Side-chain swaps in an antibody Fv against an alphaproteobacterial ribbon-helix-helix domain-containing protein

Target sequence (residues named without a prefix): MNVKRSLSLAGHRTSLALEPEFWTAAESLAGQRGQSLAAFVLDIDRTRGARNLASAVRVAVLADLTAPQRAVSSS

Starting Fv (heavy chain H: and light chain L:, each numbered sequentially): VH: EVQLQQSGPVLVKPGASVKISCKASGYSDDKPVIHWVRQSNGKSLEWIGRIDVYFGLASYKHNFKDKASLTVDKSSSTAYMELHSLTSEDSAVYYCARNAGDYWGQGTTLTVSS VL: QAVVTQESALTTSPGETVTLTCRSSTGAVTTGNYANWVQEKPDHLFTGLIAGTSNRVPGVPARFSGSLIGDKAALTITGAQTEDEAIYFCALYYSGMRVFGGGTKLTVL

Backbone model:
Amino acid sequence: MNVKRSLSLAGHRTSLALEPEFWTAAESLAGQRGQSLAAFVLDIDRTRGARNLASAVRVAVLADLTAPQRAVSSS
Amino acid sequence: EVQLQQSGPVLVKPGASVKISCKASGYSDDKPVIHWVRQSNGKSLEWIGRIDVYFGLASYKHNFKDKASLTVDKSSSTAYMELHSLTSEDSAVYYCARNAGDYWGQGTTLTVSS
Amino acid sequence: QAVVTQESALTTSPGETVTLTCRSSTGAVTTGNYANWVQEKPDHLFTGLIAGTSNRVPGVPARFSGSLIGDKAALTITGAQTEDEAIYFCALYYSGMRVFGGGTKLTVL
């Protein structure tokens, strides 16, 4: 089930729909970076190339959740 | 206005454990990450770790992973840091901070004295 | 392990512009390090100023700005005031961890 949000990205309004869990994870990741949710999404939008924005955001969230905090603690 | 209220000062003996709380209150519409930081000698800051309040996921600086345990009670919006096997080198002021450090708690003074 | 380096002390005068810097031992500071600037005033009073390199925390005076200058993160105070006398820490993000600099004591005379 997707939740739709409207975001202002560099002066352009963009509509984005993500599952609630991905919105929550995106907010957490943005907070860790000291960014608004819009700024977090904008950074991804600028680096995604031709990839779908929702997909790019989900992948960024996935990369954070699998980041080596868990691997570093084992080493 | 967002406020982070920490538990009061603690005096303990070497070898003890303590649990420090950090309660968030006031207006907030985000899902915070709570960072824990200590200040020794009144100067240097050391990042200890963070906990994502919504997911309960904790990450630690490698030298603190056996010293600190981070937990959260979502129903009370309170984060906790338990510190283990304390020595005099752990005497410091301990802070919680929200997200990238936009709001800070008032600090909790820990004194480890033999 | 990353080391973050700041000037130990700087002196300025009311009305002047002063810039504090934050260097990383791992190379140039980028926006991916999400530089954070925090002010410490007497009695352990910490106030967040800048997050995510350049994003001013709500309520922080406009004279505080954050940027990247060369290979470093920078905090610029445009028109310093006597109440800006404080210790300023930067912190840099490295793969989910934060590393603080040693702090810069700013004196406003």

All structures and binding outcomes here are computer predictions, not measurements.

Q: What happens to predicted affinity when L:Arg98 to Ile is introduced into CDR-L3?

A: Predicted affinity falls. Neither version can be placed reliably on the target, so contacts cannot explain why. The starting Fv remains the working design.

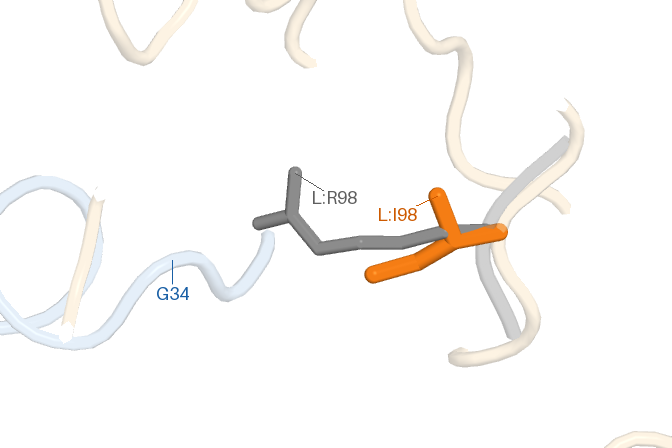
L:Arg98 to Ile near target Gly34, with the old binder laid onto the new pose, the old side chain gray, the new one orange and the target blue. Here and below, any dashes link polar atoms that lie close in one sampled model; only those that persist from model to model count as bonds in the text.

Q: Does H:Asp52 to Glu, in CDR-H2, favour or disfavour binding?

A: It favours predicted binding and joins the working design. The Fv now takes a credible pose, with H:Glu52 hydrogen bonding to and resting against Ser28 on a target helix. The extra methylene may supply the reach that Asp lacks.

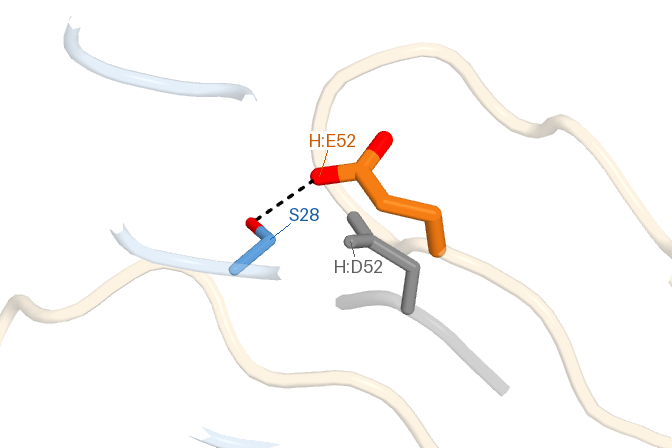
H:Asp52 to Glu beside target Ser28.

Q: Is the L:Arg98 to Trp candidate worse at binding than the working design?

A: Yes, it is predicted to be worse, and Arg stays. Arg donates a hydrogen bond to the backbone of target Gln32, whereas with Trp the whole pose becomes uncertain. The rigid ring may fit poorly in this version of the interface.

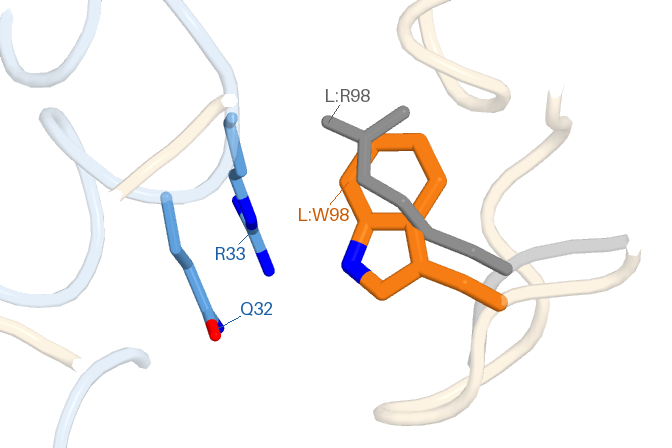
L:Arg98 to Trp with target Gln32 and Arg33.

Q: Would L:Tyr34 to Pro, in CDR-L1, be considered an affinity-maturing swap?

A: Yes, it matures predicted affinity and is kept. Tyr hydrogen bonds to target Arg33 and lies against Arg33 and Gln35, while Pro retains only the packing against Arg33. Elsewhere, L:Tyr93 gains a hydrogen bond to Gln32, so the compact ring may let its neighbours settle better.

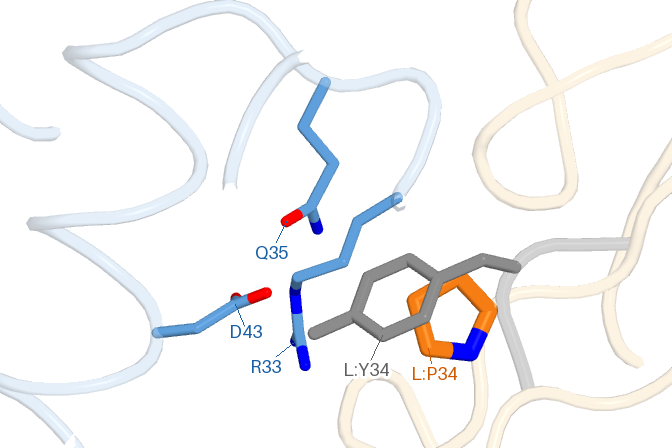
L:Tyr34 to Pro with target Arg33, Gln35 and Asp43.

Q: With L:Pro34 in place, what is the net effect of L:Arg98 to Trp?

A: Essentially no net effect is predicted, and Arg is retained. Trp gives up the backbone hydrogen bond and only grazes target Gln32. The pose shifts, which may accommodate a swap that is costly alongside L:Tyr34.

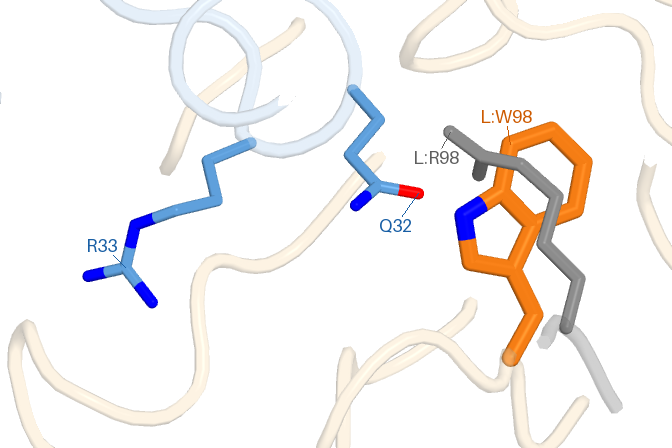
L:Arg98 to Trp near target Gln32 and Arg33.

Q: Does the H:Arg50 to Lys candidate, altered in CDR-H2, lose affinity?

A: No, computed affinity is about the same, and the working design is unchanged. Lys keeps the hydrogen bond to target Gln32 and the salt bridge with Asp64, losing the bond to the Asp64 backbone. That bond seems dispensable while a long, positive side chain remains.

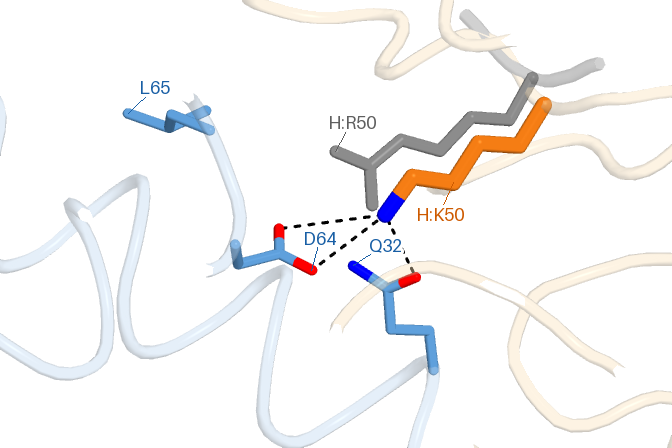
H:Arg50 to Lys with target Gln32, Asp64 and Leu65.

Q: What happens to affinity when L:Ser95 to Gly is introduced into CDR-L3?

A: Modelled affinity holds steady, and Ser stays. Both residues merely brush target Asp64 and Ala67, with Gly also skimming Pro68. New packing of H:Arg50 against Gln32 and H:Ser59 against Pro68 brings no evident advantage.

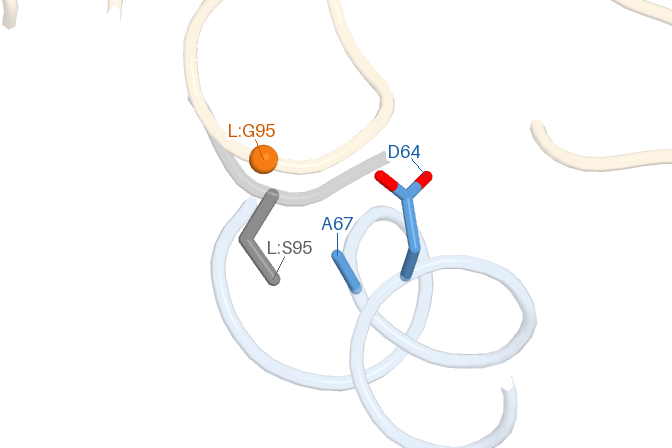
L:Ser95 to Gly near target Asp64 and Ala67.

Q: Does L:Arg98 to Asp favour or disfavour binding?

A: It disfavours predicted binding and is dropped. Asp makes no lasting target contact, so the bond to the Gln32 backbone disappears, as does the bond from L:Tyr93 to Gln32. A short acid probably cannot replace Arg as a long hydrogen-bond donor. H:His35 and H:Arg50 gain packing against Gln32 and L:Thr31 bonds to Asp43, but these do not compensate.

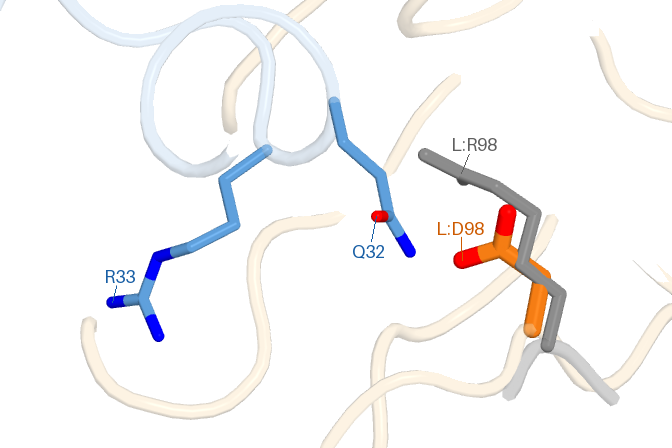
L:Arg98 to Asp with target Gln32 and Arg33.

Q: Is the H:Ser59 to Phe candidate, altered in CDR-H2, a worse binder than the working design?

A: Yes, it is expected to be worse, so Ser stays. Ser lightly touches target Leu65 and Ala67, and Phe packs against Leu65. However, H:Arg50 loses its bond to the Asp64 backbone while gaining packing against Gln32, and L:Tyr93 loses its bond to Gln32. The added bulk may disturb this polar network.

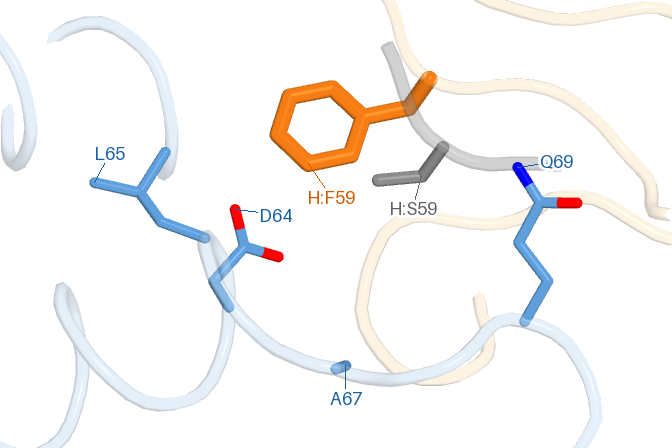
H:Ser59 to Phe with target Asp64, Leu65, Ala67 and Gln69.

Q: Would H:Arg50 to Tyr together with L:Gly96 to Ser mature affinity?

A: No, the pair severely erodes predicted affinity and is discarded. In the working design, H:Arg50 engages target Gln32 and Asp64, and the backbone of L:Gly96 in CDR-L3 bonds to Asp64. The candidate has no dependable pose. Losing the positive charge or the flexibility of Gly could be responsible, but the two cannot be separated.

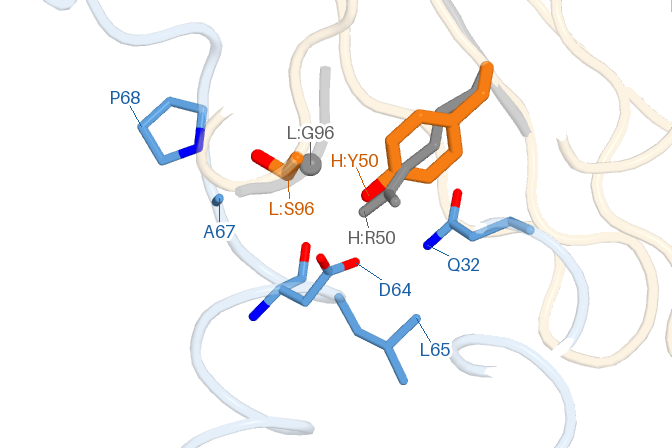
H:Arg50 to Tyr and L:Gly96 to Ser, laid onto the earlier pose near target Gln32, Asp64 and Leu65.

Q: What is the net effect on binding of L:Tyr93 to Ser in CDR-L3?

A: A large net loss is predicted, and Tyr stays. Tyr hydrogen bonds to target Gln32 and Asp64 and packs against Gln32 and Arg33. With Ser, no convincing pose emerges. It keeps a hydroxyl but presumably lacks the bulk to fill this space.

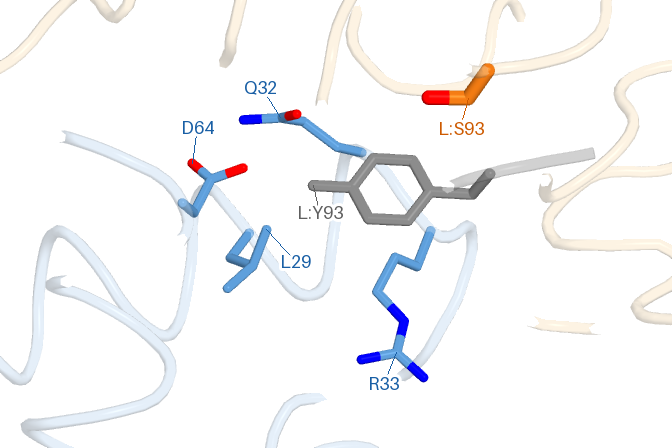
L:Tyr93 to Ser with target Leu29, Gln32, Arg33 and Asp64.

Q: Does the candidate with H:Arg50 to Asn and L:Thr26 to His lose affinity?

A: Yes, predicted affinity drops sharply, and neither swap is kept. The Fv can no longer be placed reliably. L:Thr26 in CDR-L1 has no stable target contact to lose, so suspicion falls on the short, neutral Asn, which cannot form the salt bridge with Asp64. Neither swap is tested alone, however.

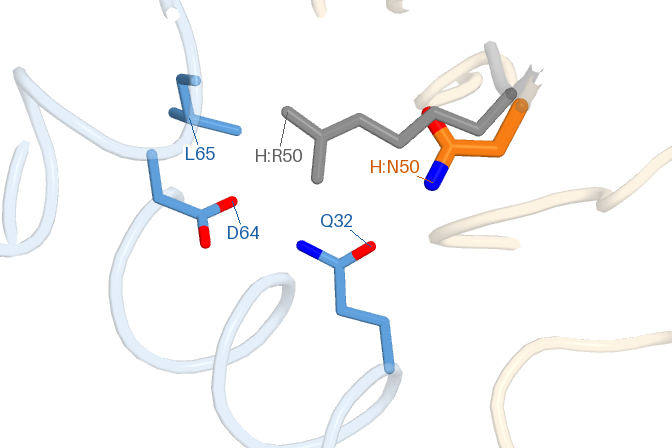
H:Arg50 to Asn, laid onto the earlier pose beside target Gln32, Asp64 and Leu65.

Q: What happens to affinity when L:Pro34 to His is introduced?

A: Computed affinity falls steeply, and Pro stays. Pro rests against target Arg33, whereas His leaves the pose unresolved. Both His and Tyr fare worse than Pro, suggesting that its small size or constrained backbone suits this loop.

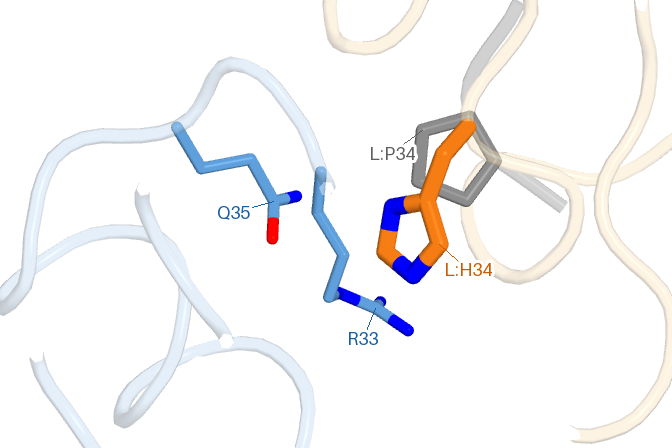
L:Pro34 to His, laid onto the earlier pose near target Arg33 and Gln35.

Q: Do H:Ser28 to Thr and H:Glu52 to Leu together favour or disfavour binding?

A: They strongly favour predicted binding, and both enter the working design. Leu gives up the hydrogen bond from Glu to target Ser28 but still packs there and also reaches Leu65. H:His35 gains a hydrogen bond to Gln32, and L:Thr31 to Asp43. Neither H:Ser28 nor H:Thr28, in CDR-H1, makes steady target contact. Replacing a charge with a hydrophobic group beside Leu65 is thus the likelier cause, though no candidate isolates it.

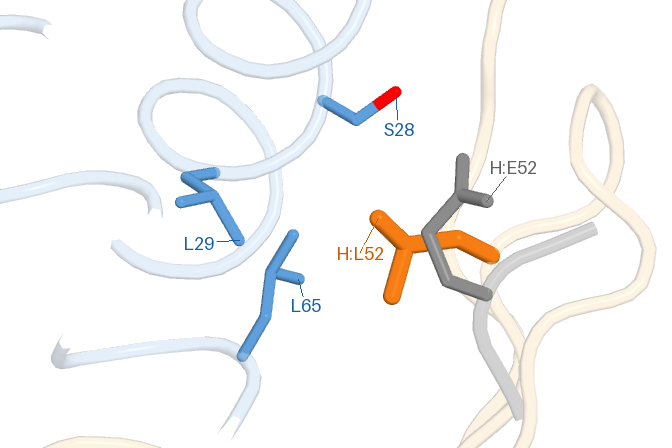
H:Glu52 to Leu with target Ser28, Leu29 and Leu65.

Q: Is the candidate with H:Val33 to Ile and L:Pro34 to Tyr worse at binding than the working design?

A: Yes, it is modelled as worse and is set aside. In CDR-H1, Ile adds target Leu29 to the packing that Val makes against Ser28 and Gln32. Tyr regains its Arg33 bond and Gln35 contact, and H:Ala100 forms a backbone bond with Gly31. Against that, H:Leu52 loses its packing against target Ser28, L:Thr31 loses its Asp43 bond, and H:Lys31 nears the like-charged Arg5. The larger side chains may displace useful contacts, but neither can be blamed alone.

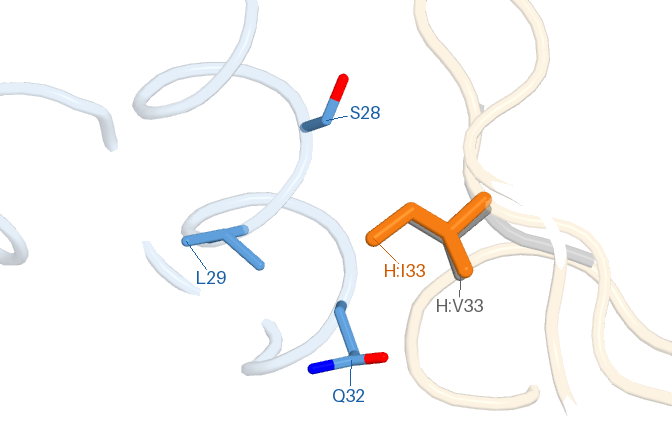
H:Val33 to Ile with target Ser28, Leu29 and Gln32.

Q: Would H:Tyr54 to Arg together with L:Tyr93 to Ile count as affinity maturation?

A: No, predicted affinity stays roughly flat, and the pair is not adopted. In CDR-H2, Arg lies against target Thr24 as Tyr does. Ile keeps the packing against Arg33 but loses the contacts with Gln32 and Asp64. H:His35 also loses its Gln32 bond, while the backbone of L:Gly32 gains a bond to Arg33. Given the result with Ser, hydrophobic bulk at L:93 may matter more than a hydroxyl, although the partner swap and changed background cloud the comparison.

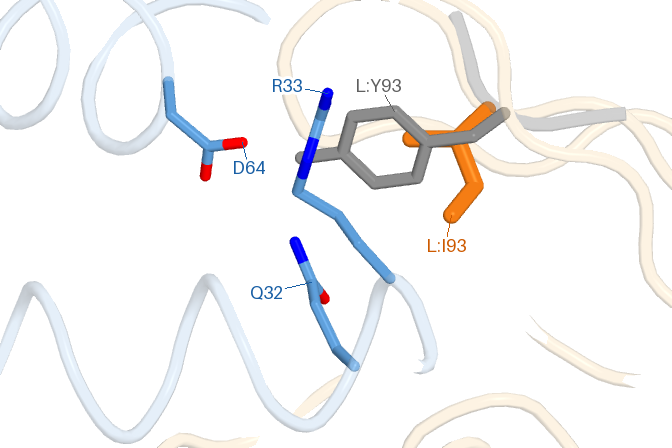
L:Tyr93 to Ile with target Gln32, Arg33 and Asp64.

The best design overall carries H:Ser28 to Thr, H:Asp52 to Leu (by way of Glu) and L:Tyr34 to Pro. It has a confidently modelled interface and is predicted to bind far better than the starting Fv.

Final sequence: VH: EVQLQQSGPVLVKPGASVKISCKASGYTDDKPVIHWVRQSNGKSLEWIGRILVYFGLASYKHNFKDKASLTVDKSSSTAYMELHSLTSEDSAVYYCARNAGDYWGQGTTLTVSS VL: QAVVTQESALTTSPGETVTLTCRSSTGAVTTGNPANWVQEKPDHLFTGLIAGTSNRVPGVPARFSGSLIGDKAALTITGAQTEDEAIYFCALYYSGMRVFGGGTKLTVL

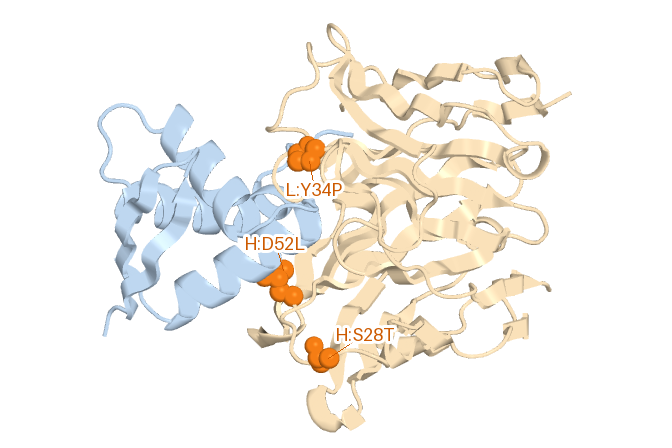
The final complex, with the target pale blue, the binder pale orange and side chains that differ from the start as orange spheres.

The predictions favour a binder that surrounds target Gln32 and pairs a positive charge with Asp64. Arg or Lys at H:50 engages both, while H:His35, L:Tyr93 and L:Arg98 also hydrogen bond to Gln32. Beside Arg33, they favour compact Pro at L:34 and a substantial side chain at L:93. Across target Thr24, Ala25, Ser28 and Leu65, the packing is largely hydrophobic, from H:Val33, H:Leu52, H:Tyr54, H:Phe55 and H:Leu57, with H:Lys31 forming a salt bridge to Glu27 nearby.

They argue against Ser at L:93, His or Tyr at L:34, Phe at H:59 and, on the evidence of paired swaps, neutral residues at H:50. Arg is the safest choice at L:98, where Ile and Asp fare worse and Trp at best breaks even. Extra contact at one position is a poor bargain when it unsettles the rest of the interface.